# Tuning a minibinder against spore coat protein CotF

The starting design was an 83-residue minibinder that laid its second and third helices against CotF, a spore coat protein from Paenibacillaceae.

Target sequence: MNSQFQAQQQFGTAQYGAHEILEIHEVLAASIDAINLFQVYRPFVQDPQLAQILDNQLQFMTQGYQSFIHLLNGQGAAQPAQFRAPKNVQPVLGLRQPAPAAPNQPGEQLDDRDVACAALNCHKNGAVKKMMAAQECTNPQFRAFLQQSAVNCSEQAYELWQYMNQKGFYQVPTLQENTTQTMIQSFAPAPQGAFAGR

Starting binder: SAYARLLRRVDRNPSDPLYQLVNQLANYEDQVEFYEEQLEELRARHGGGAPPALVELYESQIEFYRQRAEEAVEQFEELEAAR

The binder's second helix followed a target loop from Gln82 to Lys87. Its third helix reached both that loop and a target helix bearing Gln52, Asn56, Gln59, Phe60 and Gln63. All structures and binding effects here were computed, and would need experiments to confirm them.

Each mutant was made from, and compared with, the working design, meaning the best one so far.

## Phenylalanine 34 to tyrosine, tyrosine 58 to phenylalanine

The predicted effect was negative. Binder Tyr34 gained a hydrogen bond to target Gln82, while Phe58, lacking a hydroxyl, lost the bond to that residue's backbone. The new bond may have been a poor replacement.

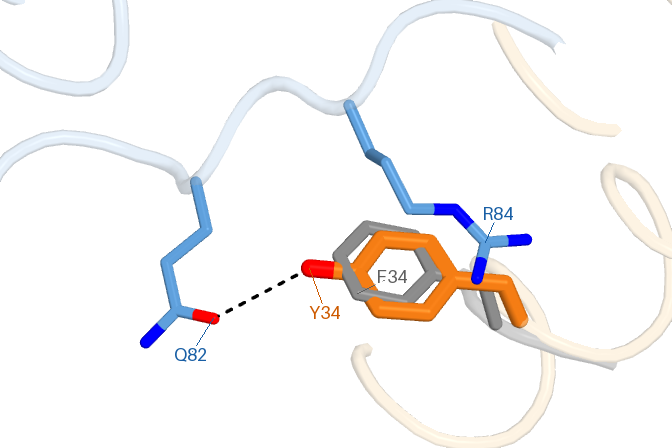
Phenylalanine 34 to tyrosine, with the old side chain gray, the new one orange, and target Gln82 and Arg84 blue. In every panel, a dashed line is a polar contact in that particular model; the text follows the consensus of the predictions, so the two can differ.

## Aspartate 30 to glutamate, arginine 68 to asparagine

Predicted binding was essentially unchanged, and the working design stayed. Binder position 30 lost its salt bridges to target Arg84 and Lys87, and position 68 its hydrogen bond to target Gln52, suggesting that these links were dispensable.

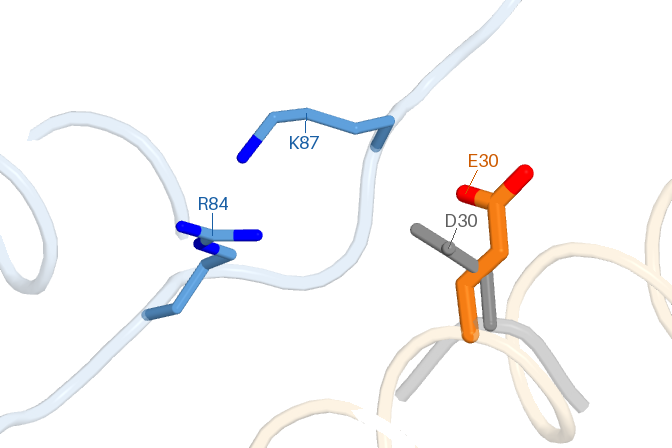
Aspartate 30 to glutamate beside target Arg84 and Lys87.

## Glutamine 31 to leucine, phenylalanine 34 to leucine

This mutant was predicted to bind more weakly. Both leucines rested against target Arg84, but a hydrocarbon side chain could not reproduce binder Gln31's hydrogen bonds to that arginine and its backbone, a plausible cost.

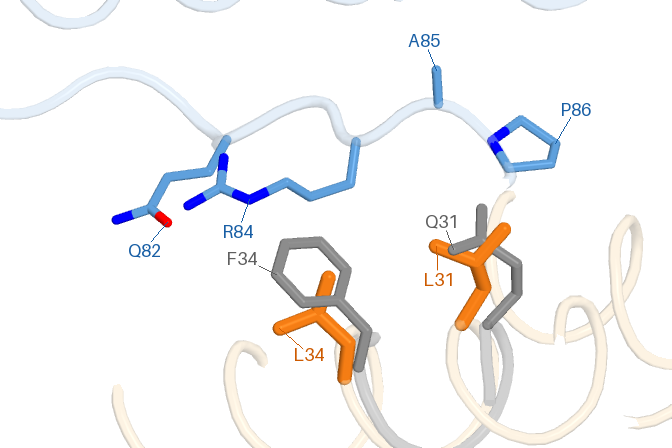
Glutamine 31 and phenylalanine 34 to leucine, near target Gln82, Arg84, Ala85 and Pro86.

## Leucine 54 to isoleucine, phenylalanine 64 to tyrosine

The mutant was predicted to bind more tightly and became the working design. Binder Ile54 kept leucine's contact with target Gln63 and also reached Ala81, perhaps because its branching fitted better. Binder Tyr64 lay against target Gln52 as phenylalanine had. Either substitution could have supplied the gain.

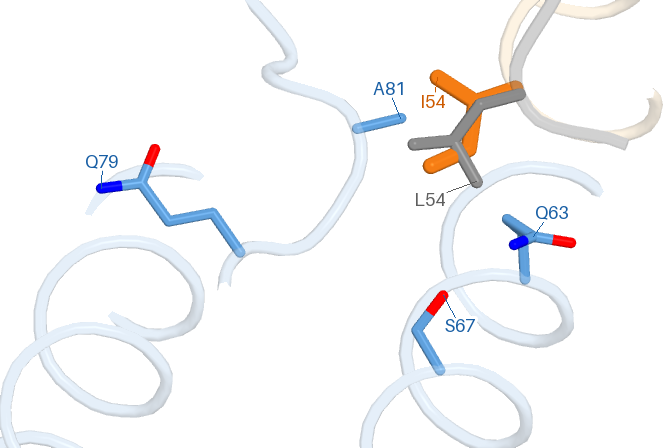
Leucine 54 to isoleucine among target Gln63, Ser67, Gln79 and Ala81.

## Phenylalanine 34 to alanine, leucine 57 to phenylalanine

A much weaker binder was expected. Binder Ala34 still met target Arg84, though with less surface to offer. Binder Phe57 kept target Phe60 but traded Gln59 and Gln63 for Ala81, so its ring may have fitted poorly against the helix.

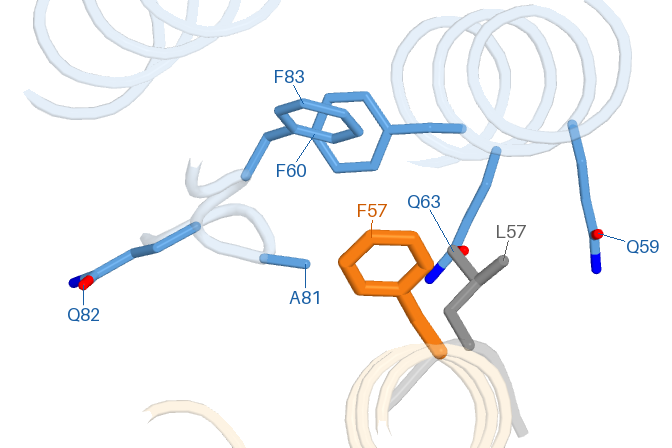
Leucine 57 to phenylalanine near target Gln59, Phe60, Gln63 and Ala81.

## Tyrosine 35 to arginine, leucine 57 to isoleucine

The predicted effect was strongly negative, and the binder could not be placed reliably. Its Tyr35 had hydrogen-bonded to the backbone of target Arg84, and its Leu57 had leaned on the target helix. A positive charge near Arg84 may have been unwelcome.

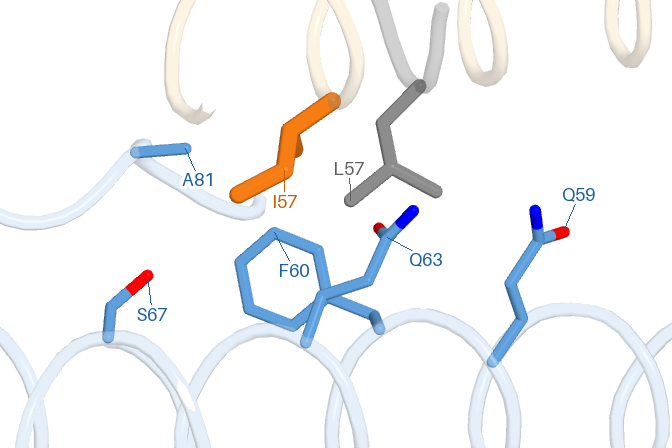
Leucine 57 to isoleucine near target Gln59, Phe60 and Gln63.

## Glutamine 20 to glutamate, asparagine 27 to tyrosine

Weaker binding was predicted. Binder position 20 lost its contact with target Gln90. Binder Tyr27 spread along target Lys87, Asn88 and Val89, exchanging asparagine's hydrogen bond to the Lys87 backbone for one to the Val89 backbone. The wider reach apparently did not offset the losses.

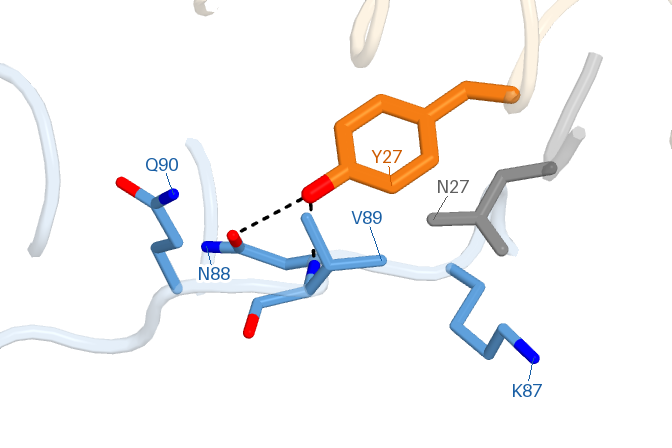
Asparagine 27 to tyrosine alongside target Lys87, Asn88, Val89 and Gln90.

## Glutamine 31 to leucine, leucine 57 to tyrosine

This mutant was expected to be a far weaker binder, and no trustworthy arrangement emerged. Removing binder Gln31's hydrogen bonds to target Arg84 while adding bulk beside target Phe60 may have disturbed both parts of the site.

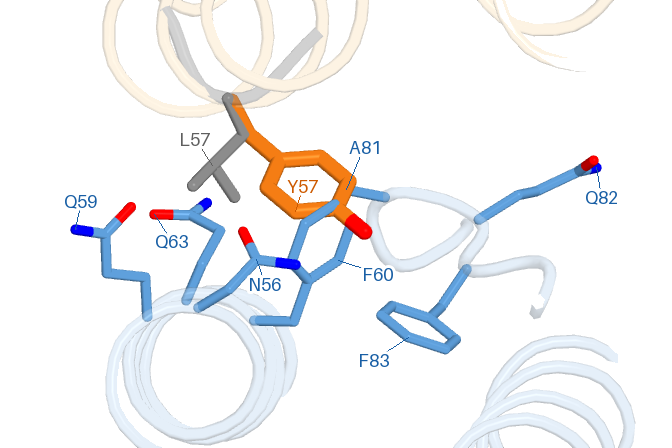
Leucine 57 to tyrosine, laid onto the earlier design's pose, near target Gln59, Phe60 and Gln63.

## Isoleucine 54 to glutamine, serine 60 to asparagine

The predicted effect was about neutral, so neither substitution was kept. Binder Gln54 preserved the contacts with target Gln63 and Ala81 and added a hydrogen bond to the Gln79 backbone. Binder Asn60, like serine, only grazed target Gln59. The new bond may merely have repaid the cost of shedding water.

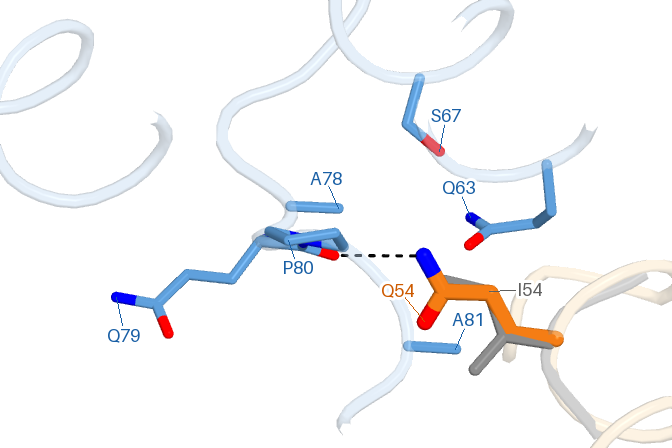
Isoleucine 54 to glutamine near target Gln63, Gln79 and Ala81.

## Phenylalanine 34 to threonine, tyrosine 65 to leucine

Binding was predicted to be much weaker, with the binder's placement uncertain. Its Phe34 had rested on target Arg84 and its Tyr65 on target Pro86. Flat rings often suit arginine and proline, and the smaller replacements probably covered them less well.

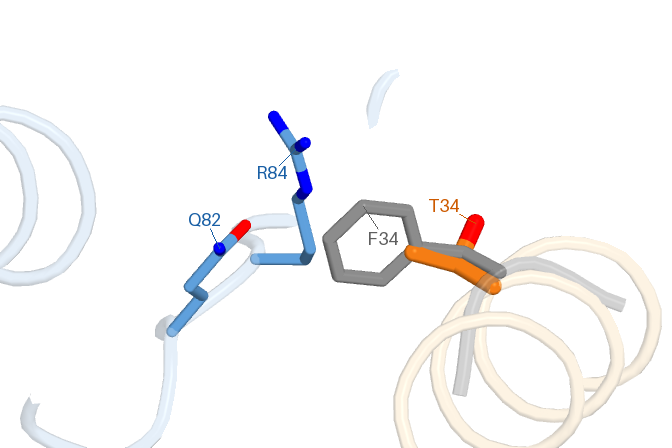
Phenylalanine 34 to threonine beside target Gln82 and Arg84.

## Proline 14 to leucine, phenylalanine 34 to threonine

This pair had a large negative predicted effect. Binder Leu14 met target Gln90 more fully than proline had, and binder Thr34 still touched target Arg84 while hydrogen-bonding to Lys87. Those gains do not explain the outcome; losing the ring over Arg84, or proline's rigidity, might.

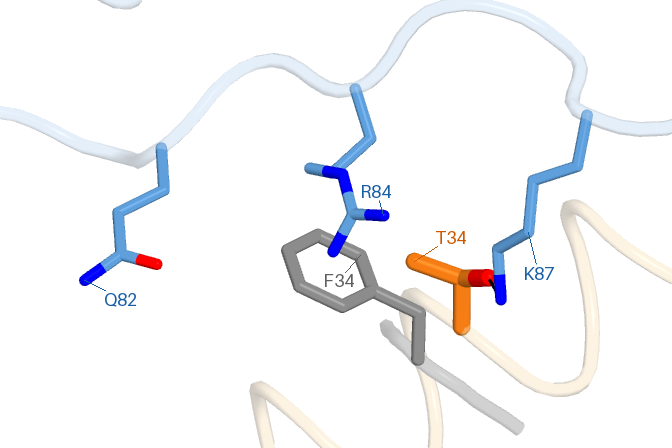
Phenylalanine 34 to threonine with target Gln82, Arg84 and Lys87.

## Tyrosine 35 to phenylalanine, tyrosine 58 to isoleucine

The mutant was expected to be a weaker binder. Its tyrosines had hydrogen-bonded to the target backbone, Tyr35 at Arg84 and Tyr58 at Gln82. Both replacements only brushed the loop, suggesting that the hydroxyls had helped to hold it.

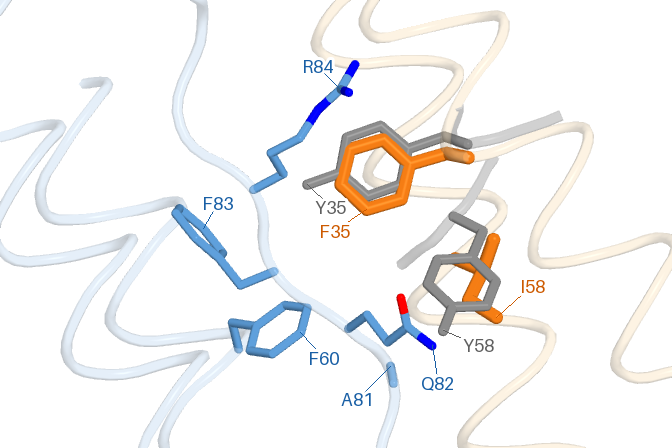
Tyrosine 35 to phenylalanine and tyrosine 58 to isoleucine, near target Ala81, Gln82 and Arg84.

## Glutamine 31 to asparagine, tyrosine 35 to asparagine

Here the predicted effect was negative. Both binder positions lost their hydrogen bonds to target Arg84. Asparagine had suitable polar groups but was probably too short to deliver them.

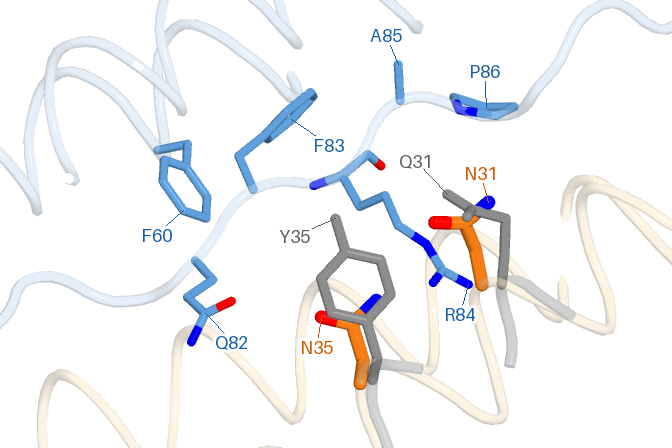
Glutamine 31 and tyrosine 35 to asparagine, near target Arg84, Ala85 and Pro86.

## Aspartate 30 to tyrosine, tyrosine 58 to glutamate

This mutant was predicted to bind far more weakly, and its new contacts could not be established. The substitutions removed the binder's negative charge beside target Arg84 and its ring against target Ala81. Glutamate may have been costly to bury beside that alanine.

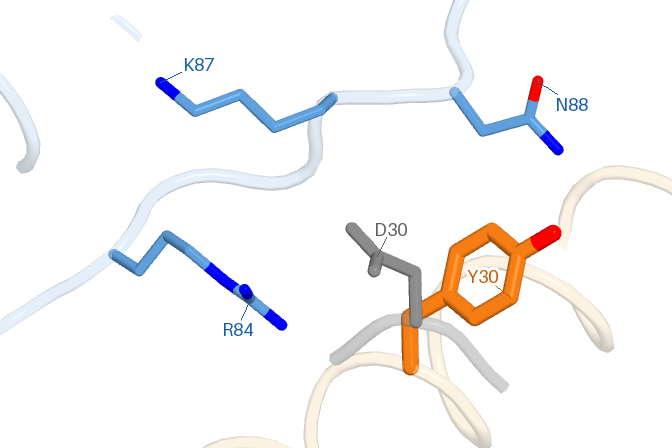
Aspartate 30 to tyrosine near target Arg84, Lys87 and Asn88.

## Aspartate 30 to leucine, tyrosine 58 to arginine

The predicted effect was again sharply negative, without a dependable model of the complex. Binder Asp30's salt bridges had earlier seemed expendable, so suspicion fell on losing Tyr58's hold on target Ala81 and Gln82, although neither substitution was tested alone.

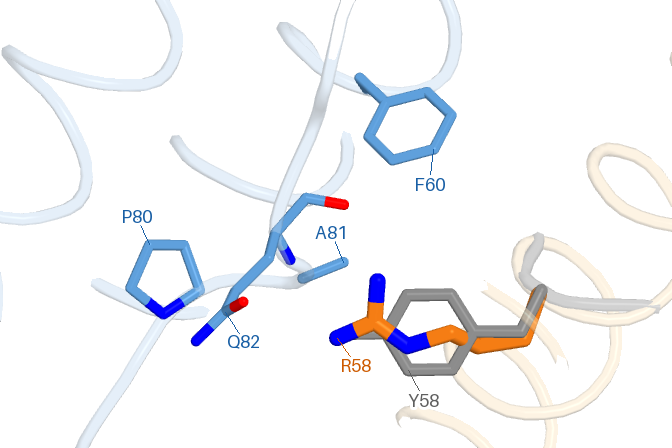
Tyrosine 58 to arginine, laid onto the earlier design's pose, near target Phe60, Pro80, Ala81 and Gln82.

## Asparagine 27 to alanine, leucine 57 to alanine

This mutant was expected to be a stronger binder, and both substitutions were kept. Binder Ala27 gave up a hydrogen bond to the target's Lys87 backbone, and Ala57 shed most of leucine's contact with the target helix. Elsewhere, binder Pro51 met target Ala77, binder Ser60 hydrogen-bonded to target Gln59, and binder Tyr64 bonded to the target's Gln52 backbone. Smaller side chains may have let the binder settle more comfortably.

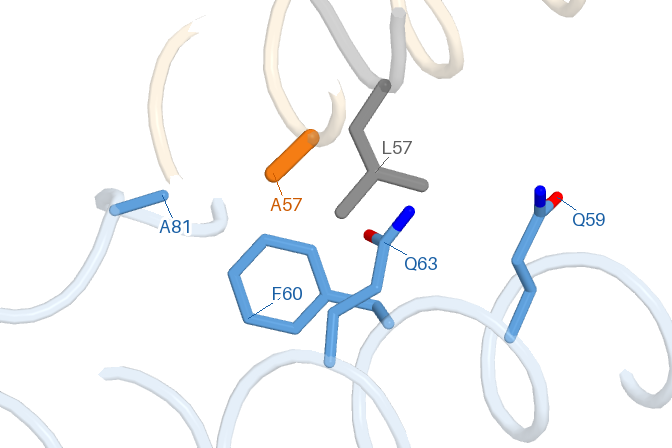
Leucine 57 to alanine near target Gln59, Phe60, Gln63 and Ala81.

## The final design

The best design combined asparagine 27 to alanine, leucine 54 to isoleucine, leucine 57 to alanine and phenylalanine 64 to tyrosine. It was predicted to bind far more tightly than the start, with a confidently modelled interface.

Final binder: SAYARLLRRVDRNPSDPLYQLVNQLAAYEDQVEFYEEQLEELRARHGGGAPPAIVEAYESQIEYYRQRAEEAVEQFEELEAAR

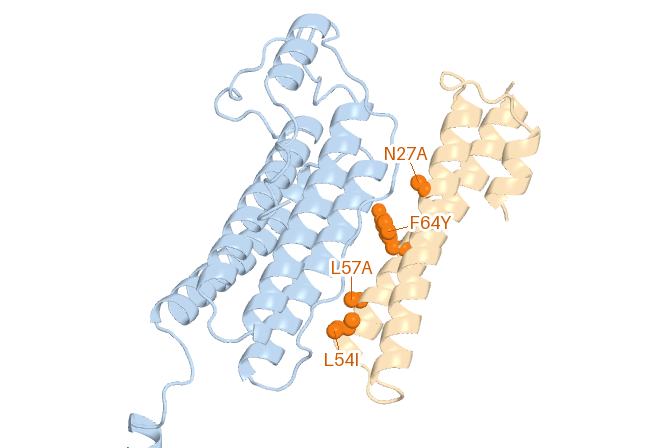
The whole final complex, with the target pale blue, the binder pale orange and the side chains that differ from the start as orange spheres.

## What CotF wants from a binder

The predictions favored side chains long enough to hydrogen-bond to the target loop's backbone: binder Gln31 and Tyr35 at target Arg84, and binder Tyr58 at target Gln82. They also favored keeping the rings of binder Phe34 and Tyr65 over target Arg84 and Pro86. Along the target helix, binder Ser60, Gln61, Tyr64, Arg68 and Glu71 supplied polar contacts.

Because substitutions came in pairs, single-position preferences remain inferences. Alanine appeared to suit binder positions 27 and 57, while 54 accepted isoleucine or glutamine, and 30 either acidic residue. The predictions argued against aromatic bulk at 57, charges at 35 or 58, smaller replacements at 34 or 65, and nonpolar or shortened side chains wherever the binder bonded to the target backbone at Gln82 and Arg84.